The target is an ArsR family transcriptional regulator from an unclassified Geomicrobium.

Target sequence, possibly a single domain: MNPTAVFKALADDTRRQMIEMLRERNHSAGEFAAVFNMSKPSITNHLNILHGANLVYREKKGQYVIYSLNMTLLQEAMLWLQKMSKGDEQ

Starting nanobody, numbered sequentially along the chain: QVQLVESGGGLVQAGASLRLSCAASGSIDDDDSFVMGWYRQAPGKQRELVAAILNPIGFINYADSVKGRFTISRDRAKNMVYLQMNSLKPEDTAVYYCNFIRFGRRGDEESWGQGTQVTVSS

Modelled complex:
Amino acid sequence: MNPTAVFKALADDTRRQMIEMLRERNHSAGEFAAVFNMSKPSITNHLNILHGANLVYREKKGQYVIYSLNMTLLQEAMLWLQKMSKGDEQ
Amino acid sequence: QVQLVESGGGLVQAGASLRLSCAASGSIDDDDSFVMGWYRQAPGKQRELVAAILNPIGFINYADSVKGRFTISRDRAKNMVYLQMNSLKPEDTAVYYCNFIRFGRRGDEESWGQGTQVTVSS
């Protein structure tokens, strides 16, 4: 886990909402664009930031590109914060 | 193709409430991925999103200008979407449009209603 990339990626309200949506199910860029009323390029920029932090996977399923949540990395970030909050030597 | 009909618009004074309704007709499967929502367009301005719901997860997005005052909701049994508008301001004066976008393997399907006028007087 790269903490700098992860916390930068989570510092945006739209990207946090995208994570919330991805917890429920996988989504395409089109679904995000429609619900947020944002252009496809704007949505893709957000998704690239999430992908660069390894918070999402990108998968082509037939004619669609589908995004899914990397729950393992999100859990690692939570554990890292827990250790920091308890004053652990690590 | 899904058809949409809005109702509930009118003339009200600032501070009043209105509830807009949108009746959706046609085949809508509760398992489908689609967005239903409300847009508005004031004279001389661009059409803007007011609120949207993403099916099936139920995620809701509001425009910043209406957060805390407007509430979008959906009645799945009746295929209705509502916009409860509280604490109305003159700035909310616009034609309000219902919108539907379904995401499918063969492309997206988009429908718009005819619009309903909301006028808020000072």

All structures and outcomes here are computed rather than measured, with each change judged by how a structure prediction model scores the interface.

The first variant is F103Y+G104S, in the nanobody's CDR3. F103 rests against target G30, E31 and A34, while the backbone of G104 hydrogen bonds to target Y64. Computed binding goes down sharply, and the starting design remains the baseline. The model cannot place this variant with confidence, so there are no new contacts to read. Either the added ring hydroxyl or the loss of glycine's flexibility could be responsible.

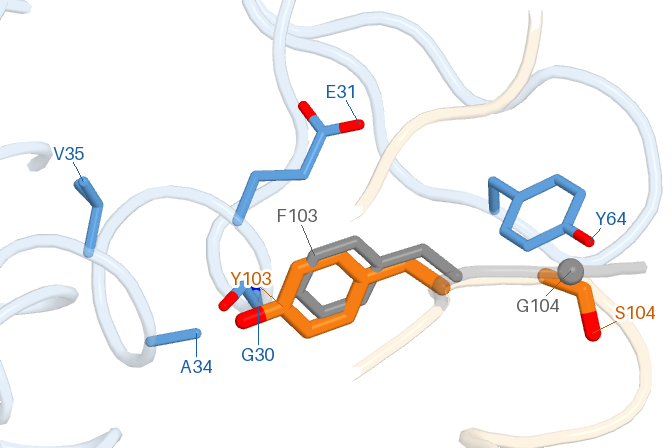
F103Y+G104S overlaid on the earlier design's pose near target G30, E31, A34, V35 and Y64, with old side chains gray, new ones orange and target residues blue. In every panel, a dashed line is a polar contact in that particular model; some don't hold up in repeat predictions, and the text doesn't count them.

Next comes S33R in CDR1, where the serine hydrogen bonds to target E31. The modelled interface improves, and this variant becomes the baseline. Arginine forms a salt bridge with E31, hydrogen bonds to both the side chain and backbone of target N26, and lies against target R25. Binder L54 also gains contact with E31. The long side chain and its many hydrogen bond donors probably repay the cost of sitting near R25's positive charge.

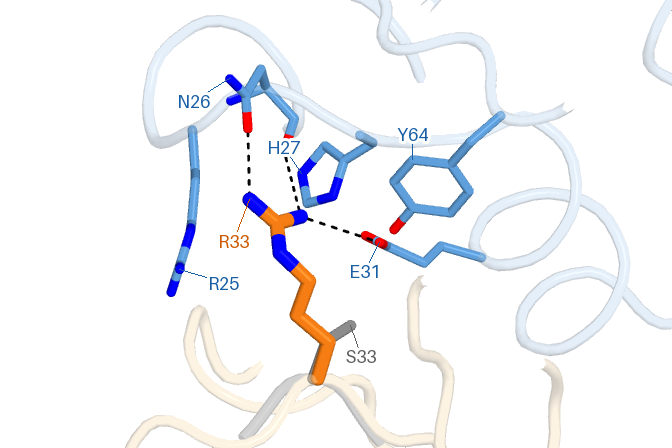
S33R beside target R25, N26, H27, E31 and Y64.

N61F replaces a CDR2 asparagine that hydrogen bonds to the backbone of target V35 and touches both that residue and target F36. This variant is expected to be a much weaker binder, and no reliable pose emerges. Phenylalanine might seem suited to such nonpolar neighbours, but it is bulkier and its ring cannot supply the hydrogen bond.

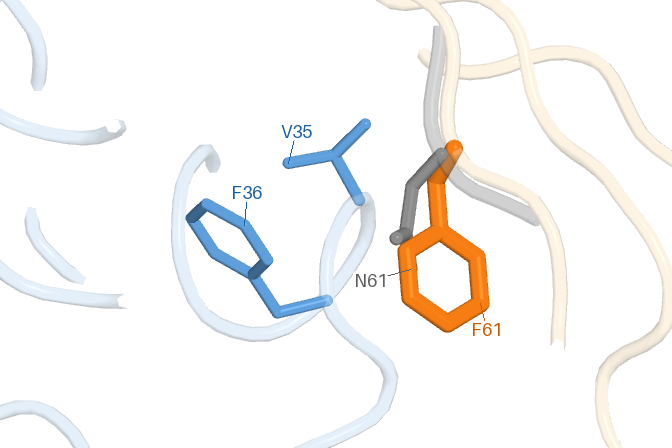
N61F overlaid on the earlier design's pose, with target V35 and F36.

R33A+I57L changes two loops. R33 holds target N26 and E31, and I57 in CDR2 nestles against target M21, E24, R25 and H27. The pair is predicted to be severely damaging, and leaves the binding position uncertain. Alanine can make none of arginine's polar bonds, which is a plausible cause, although leucine's different branching may also matter.

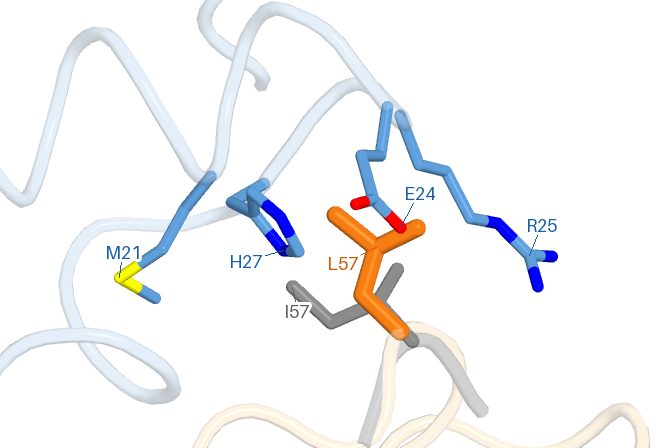
I57L overlaid on the earlier design's pose, among target M21, E24, R25 and H27.

F103A, tested alone, removes the ring that covers target G30, E31 and A34. The variant is far inferior by the score, with no dependable docking arrangement. Glycine and alanine leave a helix surface fairly open for a large side chain to lie on, and a methyl group presumably covers too little of it.

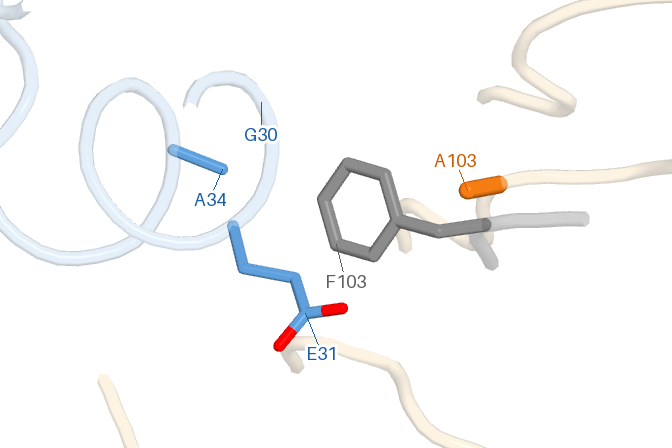
F103A overlaid on the earlier design's pose, facing target G30, E31 and A34.

G104T+R106E alters two CDR3 positions. In the baseline, G104 only grazes target Y64, and R106 has no consistent partner. Computed binding goes up, and both replacements join R33 in the baseline. T104 still just brushes Y64, and E106 lightly touches target Q63. Between them, binder R105 gains a backbone-to-backbone hydrogen bond with Q63, while R33 stops packing against target R25. The loop may be settling into a better position, but neither replacement can be credited separately.

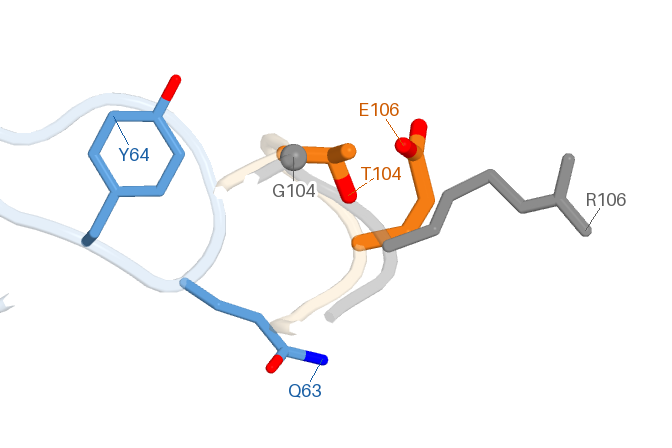
G104T+R106E next to target Q63 and Y64.

In P56S+F103L, the CDR2 proline that leans on target R25 is replaced along with the ring over target G30, E31 and A34. The modelled interface deteriorates badly. Both new residues touch the same partners as before, though binder R105 loses its backbone bond to target Q63 and R33 returns to packing on R25. These contacts do little to explain so large a drop. Serine may loosen CDR2, or leucine may fit the helix less closely than a flat ring.

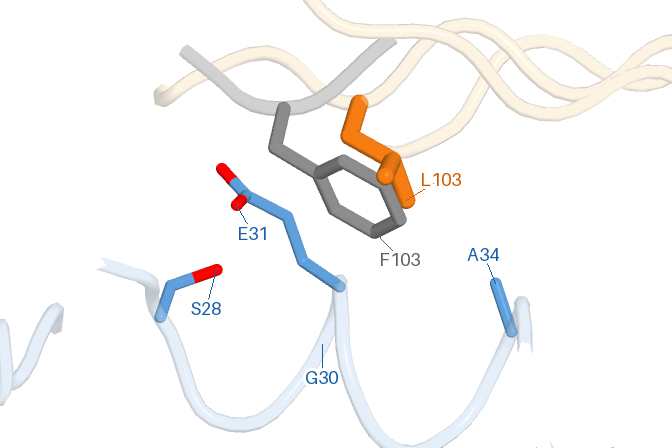
F103L with target S28, G30, E31 and A34.

I57N puts a polar amide in place of the isoleucine lying against target M21, E24, R25 and H27. Computed binding falls steeply. Asparagine gains a hydrogen bond to H27 and still touches E24, but loses M21 and R25, and binder L54 parts from target V35. Nonpolar packing here is apparently worth more than the new hydrogen bond, even among mostly polar neighbours.

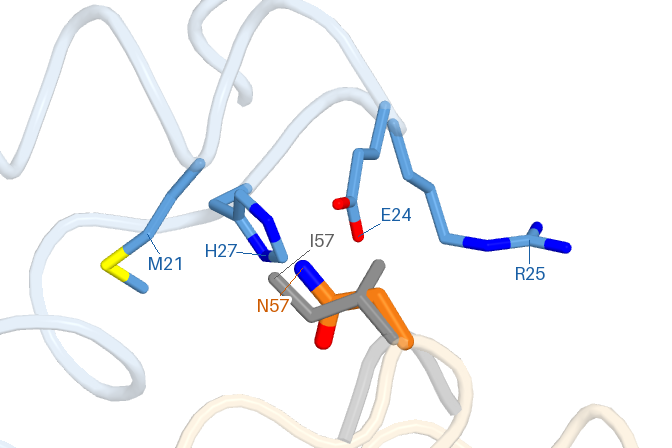
I57N among target M21, E24, R25 and H27.

N61I+F103G replaces the asparagine bonded to the backbone of target V35 and the phenylalanine over target G30, E31 and A34. The variant is predicted to be a far weaker binder, and the model settles on no trustworthy pose. Isoleucine cannot make the side-chain hydrogen bond, and glycine leaves nothing to cover the helix. Given the earlier single replacements at these positions, either loss could be enough.

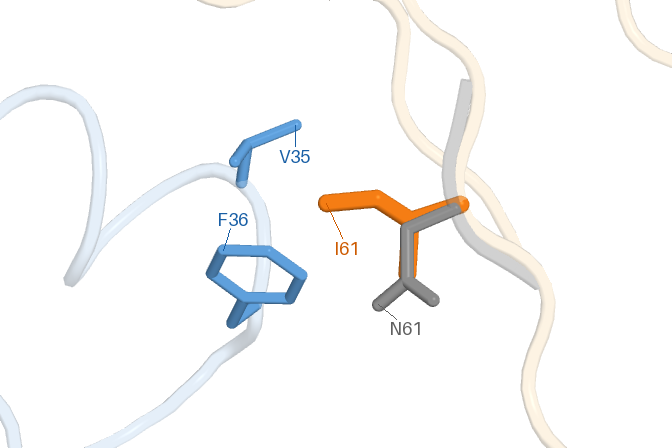
N61I overlaid on the earlier design's pose, beside target V35 and F36.

R105E reverses the charge of a CDR3 residue that rests on target Y64 and pairs its backbone with that of target Q63. The replacement is predicted to be advantageous and is carried into the baseline. Glutamate keeps both interactions and adds contact with target K61, while binder F59 loses touch with target Q17. A negative side chain probably suits the nearby lysine better than a positive one, although no salt bridge appears in the model.

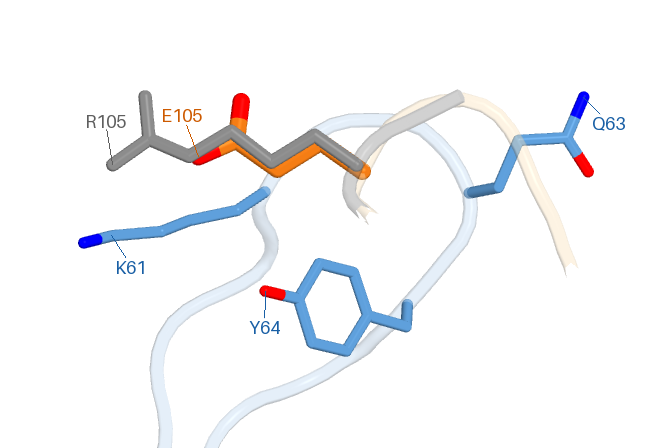
R105E with target K61, Q63 and Y64.

R33S restores the original serine in place of the arginine that links target N26 and E31. The result is markedly inferior by the score. Serine keeps only a hydrogen bond to E31. Binder F59 regains target Q17, but over in CDR3, E105 loses both target K61 and its backbone bond to Q63. This suggests that the arginine helps position the nanobody beyond its own loop.

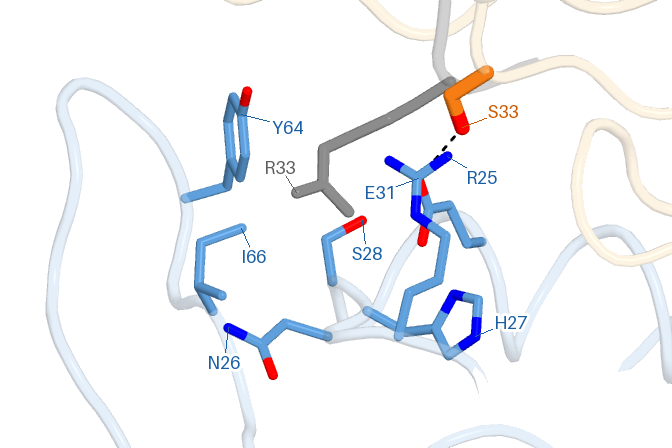
R33S with target R25, N26, H27, S28, E31, Y64 and I66.

V35S+D108E combines a CDR1 and a CDR3 replacement. The binder's V35 sits against target A34 and the target's own V35, whereas D108 has no regular contact. The modelled interface deteriorates greatly. S35 makes only a glancing contact with A34, and E108 forms a new salt bridge with target K40. The lost nonpolar packing is the likelier culprit, though the two effects are not separated. The added salt bridge does not rescue the pair.

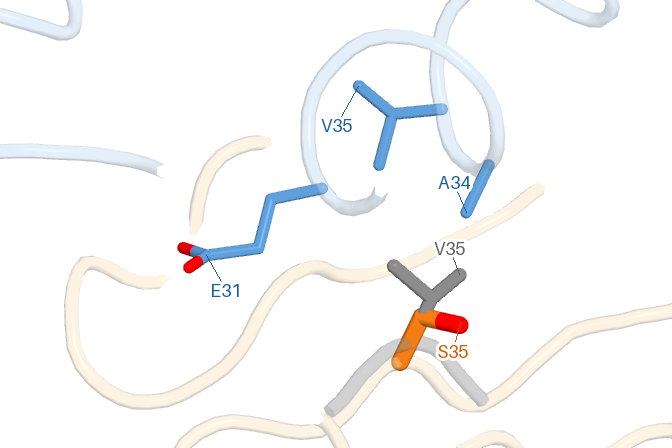
V35S facing target E31, A34 and V35.

R33S+T104G returns two positions to their starting residues, replacing the arginine bonded to target N26 and E31 and the threonine that skims target Y64. Computed binding drops heavily. S33 hydrogen bonds to target R25 and E31, G104 still skims Y64, and framework Y39 picks up target N37. Binder E105, however, again loses target K61 and Q63. Since R33S alone also causes a large predicted loss, this says little about threonine's own value.

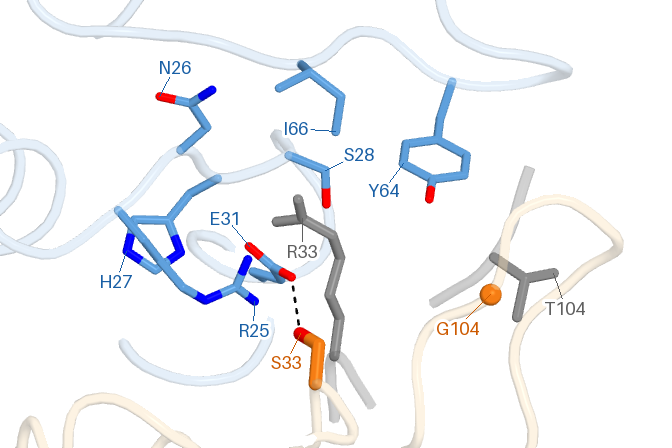
R33S+T104G with target R25, N26, H27, S28, E31, Y64 and I66.

R33S+E106R pairs the same removal of the N26 and E31 bonds with a charge reversal at binder E106, which lightly touches target Q63. This variant is expected to bind much more weakly. S33 hydrogen bonds only to E31, and the backbone of R106 bonds to Q63, while E105 loses target K61. The missing R33 could account for the result, and an arginine at 106 does not make up for it.

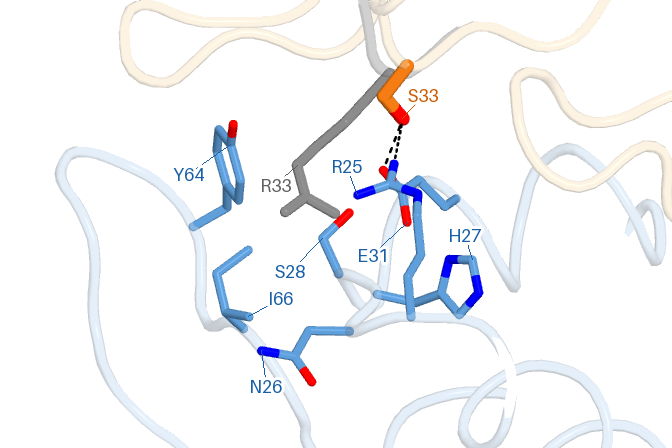
R33S shown with target R25, N26, H27, S28, E31, Y64 and I66.

E105L+E106L makes two CDR3 glutamates nonpolar. E105 contacts target K61 and Y64 and bonds to the backbone of Q63, which E106 just reaches. Computed binding goes down, though less steeply than for the other losing variants. L105 keeps K61 but loses Y64 and the Q63 bond, L106 still brushes Q63, and binder T104 gains a backbone hydrogen bond to Y64. Acidic residues seem to suit this polar edge better, though the two positions' contributions cannot be told apart.

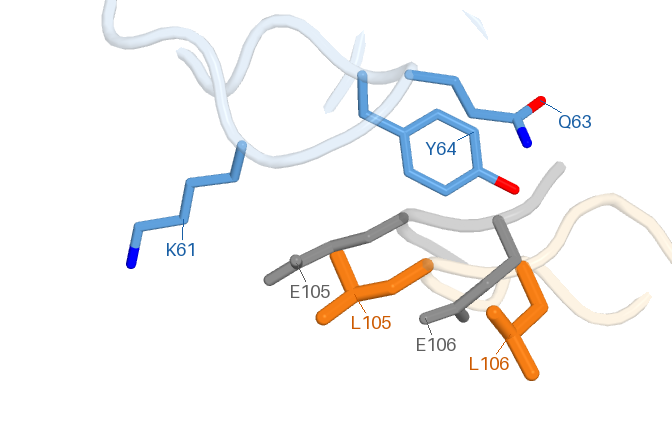
E105L+E106L near target K61, Q63 and Y64.

R33K+E105G swaps the arginine at target N26 and E31 for another positive residue, and strips the side chain touching target K61 and Y64. The combination is predicted to be highly damaging. Lysine keeps the E31 salt bridge and the bond to N26's backbone, but not the bond to its side chain. G105 makes backbone bonds to target Q63 and Y64 yet loses K61, and binder F103 trades target A34 for Y64. Lysine's more limited hydrogen bonding, a floppier CDR3 or both may be responsible.

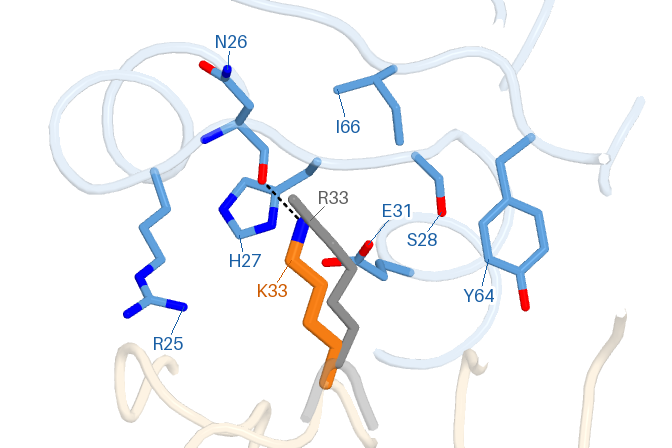
R33K with target R25, N26, H27, S28, E31, Y64 and I66.

The best design overall carries S33R+G104T+R105E+R106E. It is far superior to the start by the score, although its predicted interface is only moderately confident.

Final sequence: QVQLVESGGGLVQAGASLRLSCAASGSIDDDDRFVMGWYRQAPGKQRELVAAILNPIGFINYADSVKGRFTISRDRAKNMVYLQMNSLKPEDTAVYYCNFIRFTEEGDEESWGQGTQVTVSS

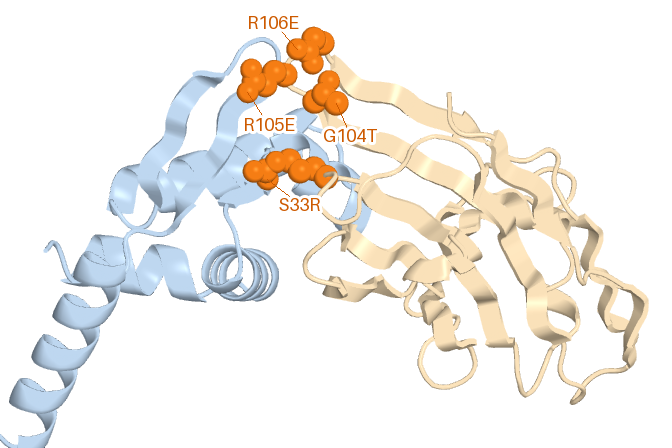
The whole final complex, with the target pale blue, the binder pale orange and the side chains that differ from the start as orange spheres.

Against this target, the predictions favor a largely nonpolar core with well-placed polar contacts around it. Binder F103 supplies a ring over target G30, E31 and A34, and I57 supplies a branched nonpolar side chain against target M21, E24 and H27. Binder V35, A52, L54 and F59 gather around the target's V35, with P56 on target R25 and L49 on target N37. Of these, only 57 and 103 were tested by single replacements, and A52, L54, F59 and L49 were never varied.

For the polar contacts, the predictions favor arginine at binder position 33 to span target N26 and E31, asparagine at 61 to bond to the backbone of target V35, and glutamate at 105 beside target K61 and Y64. T104 and E106 are supported only as a pair. They argue against shortening R33, shrinking F103, making N61 nonpolar, or giving up nonpolar packing for an extra hydrogen bond or salt bridge.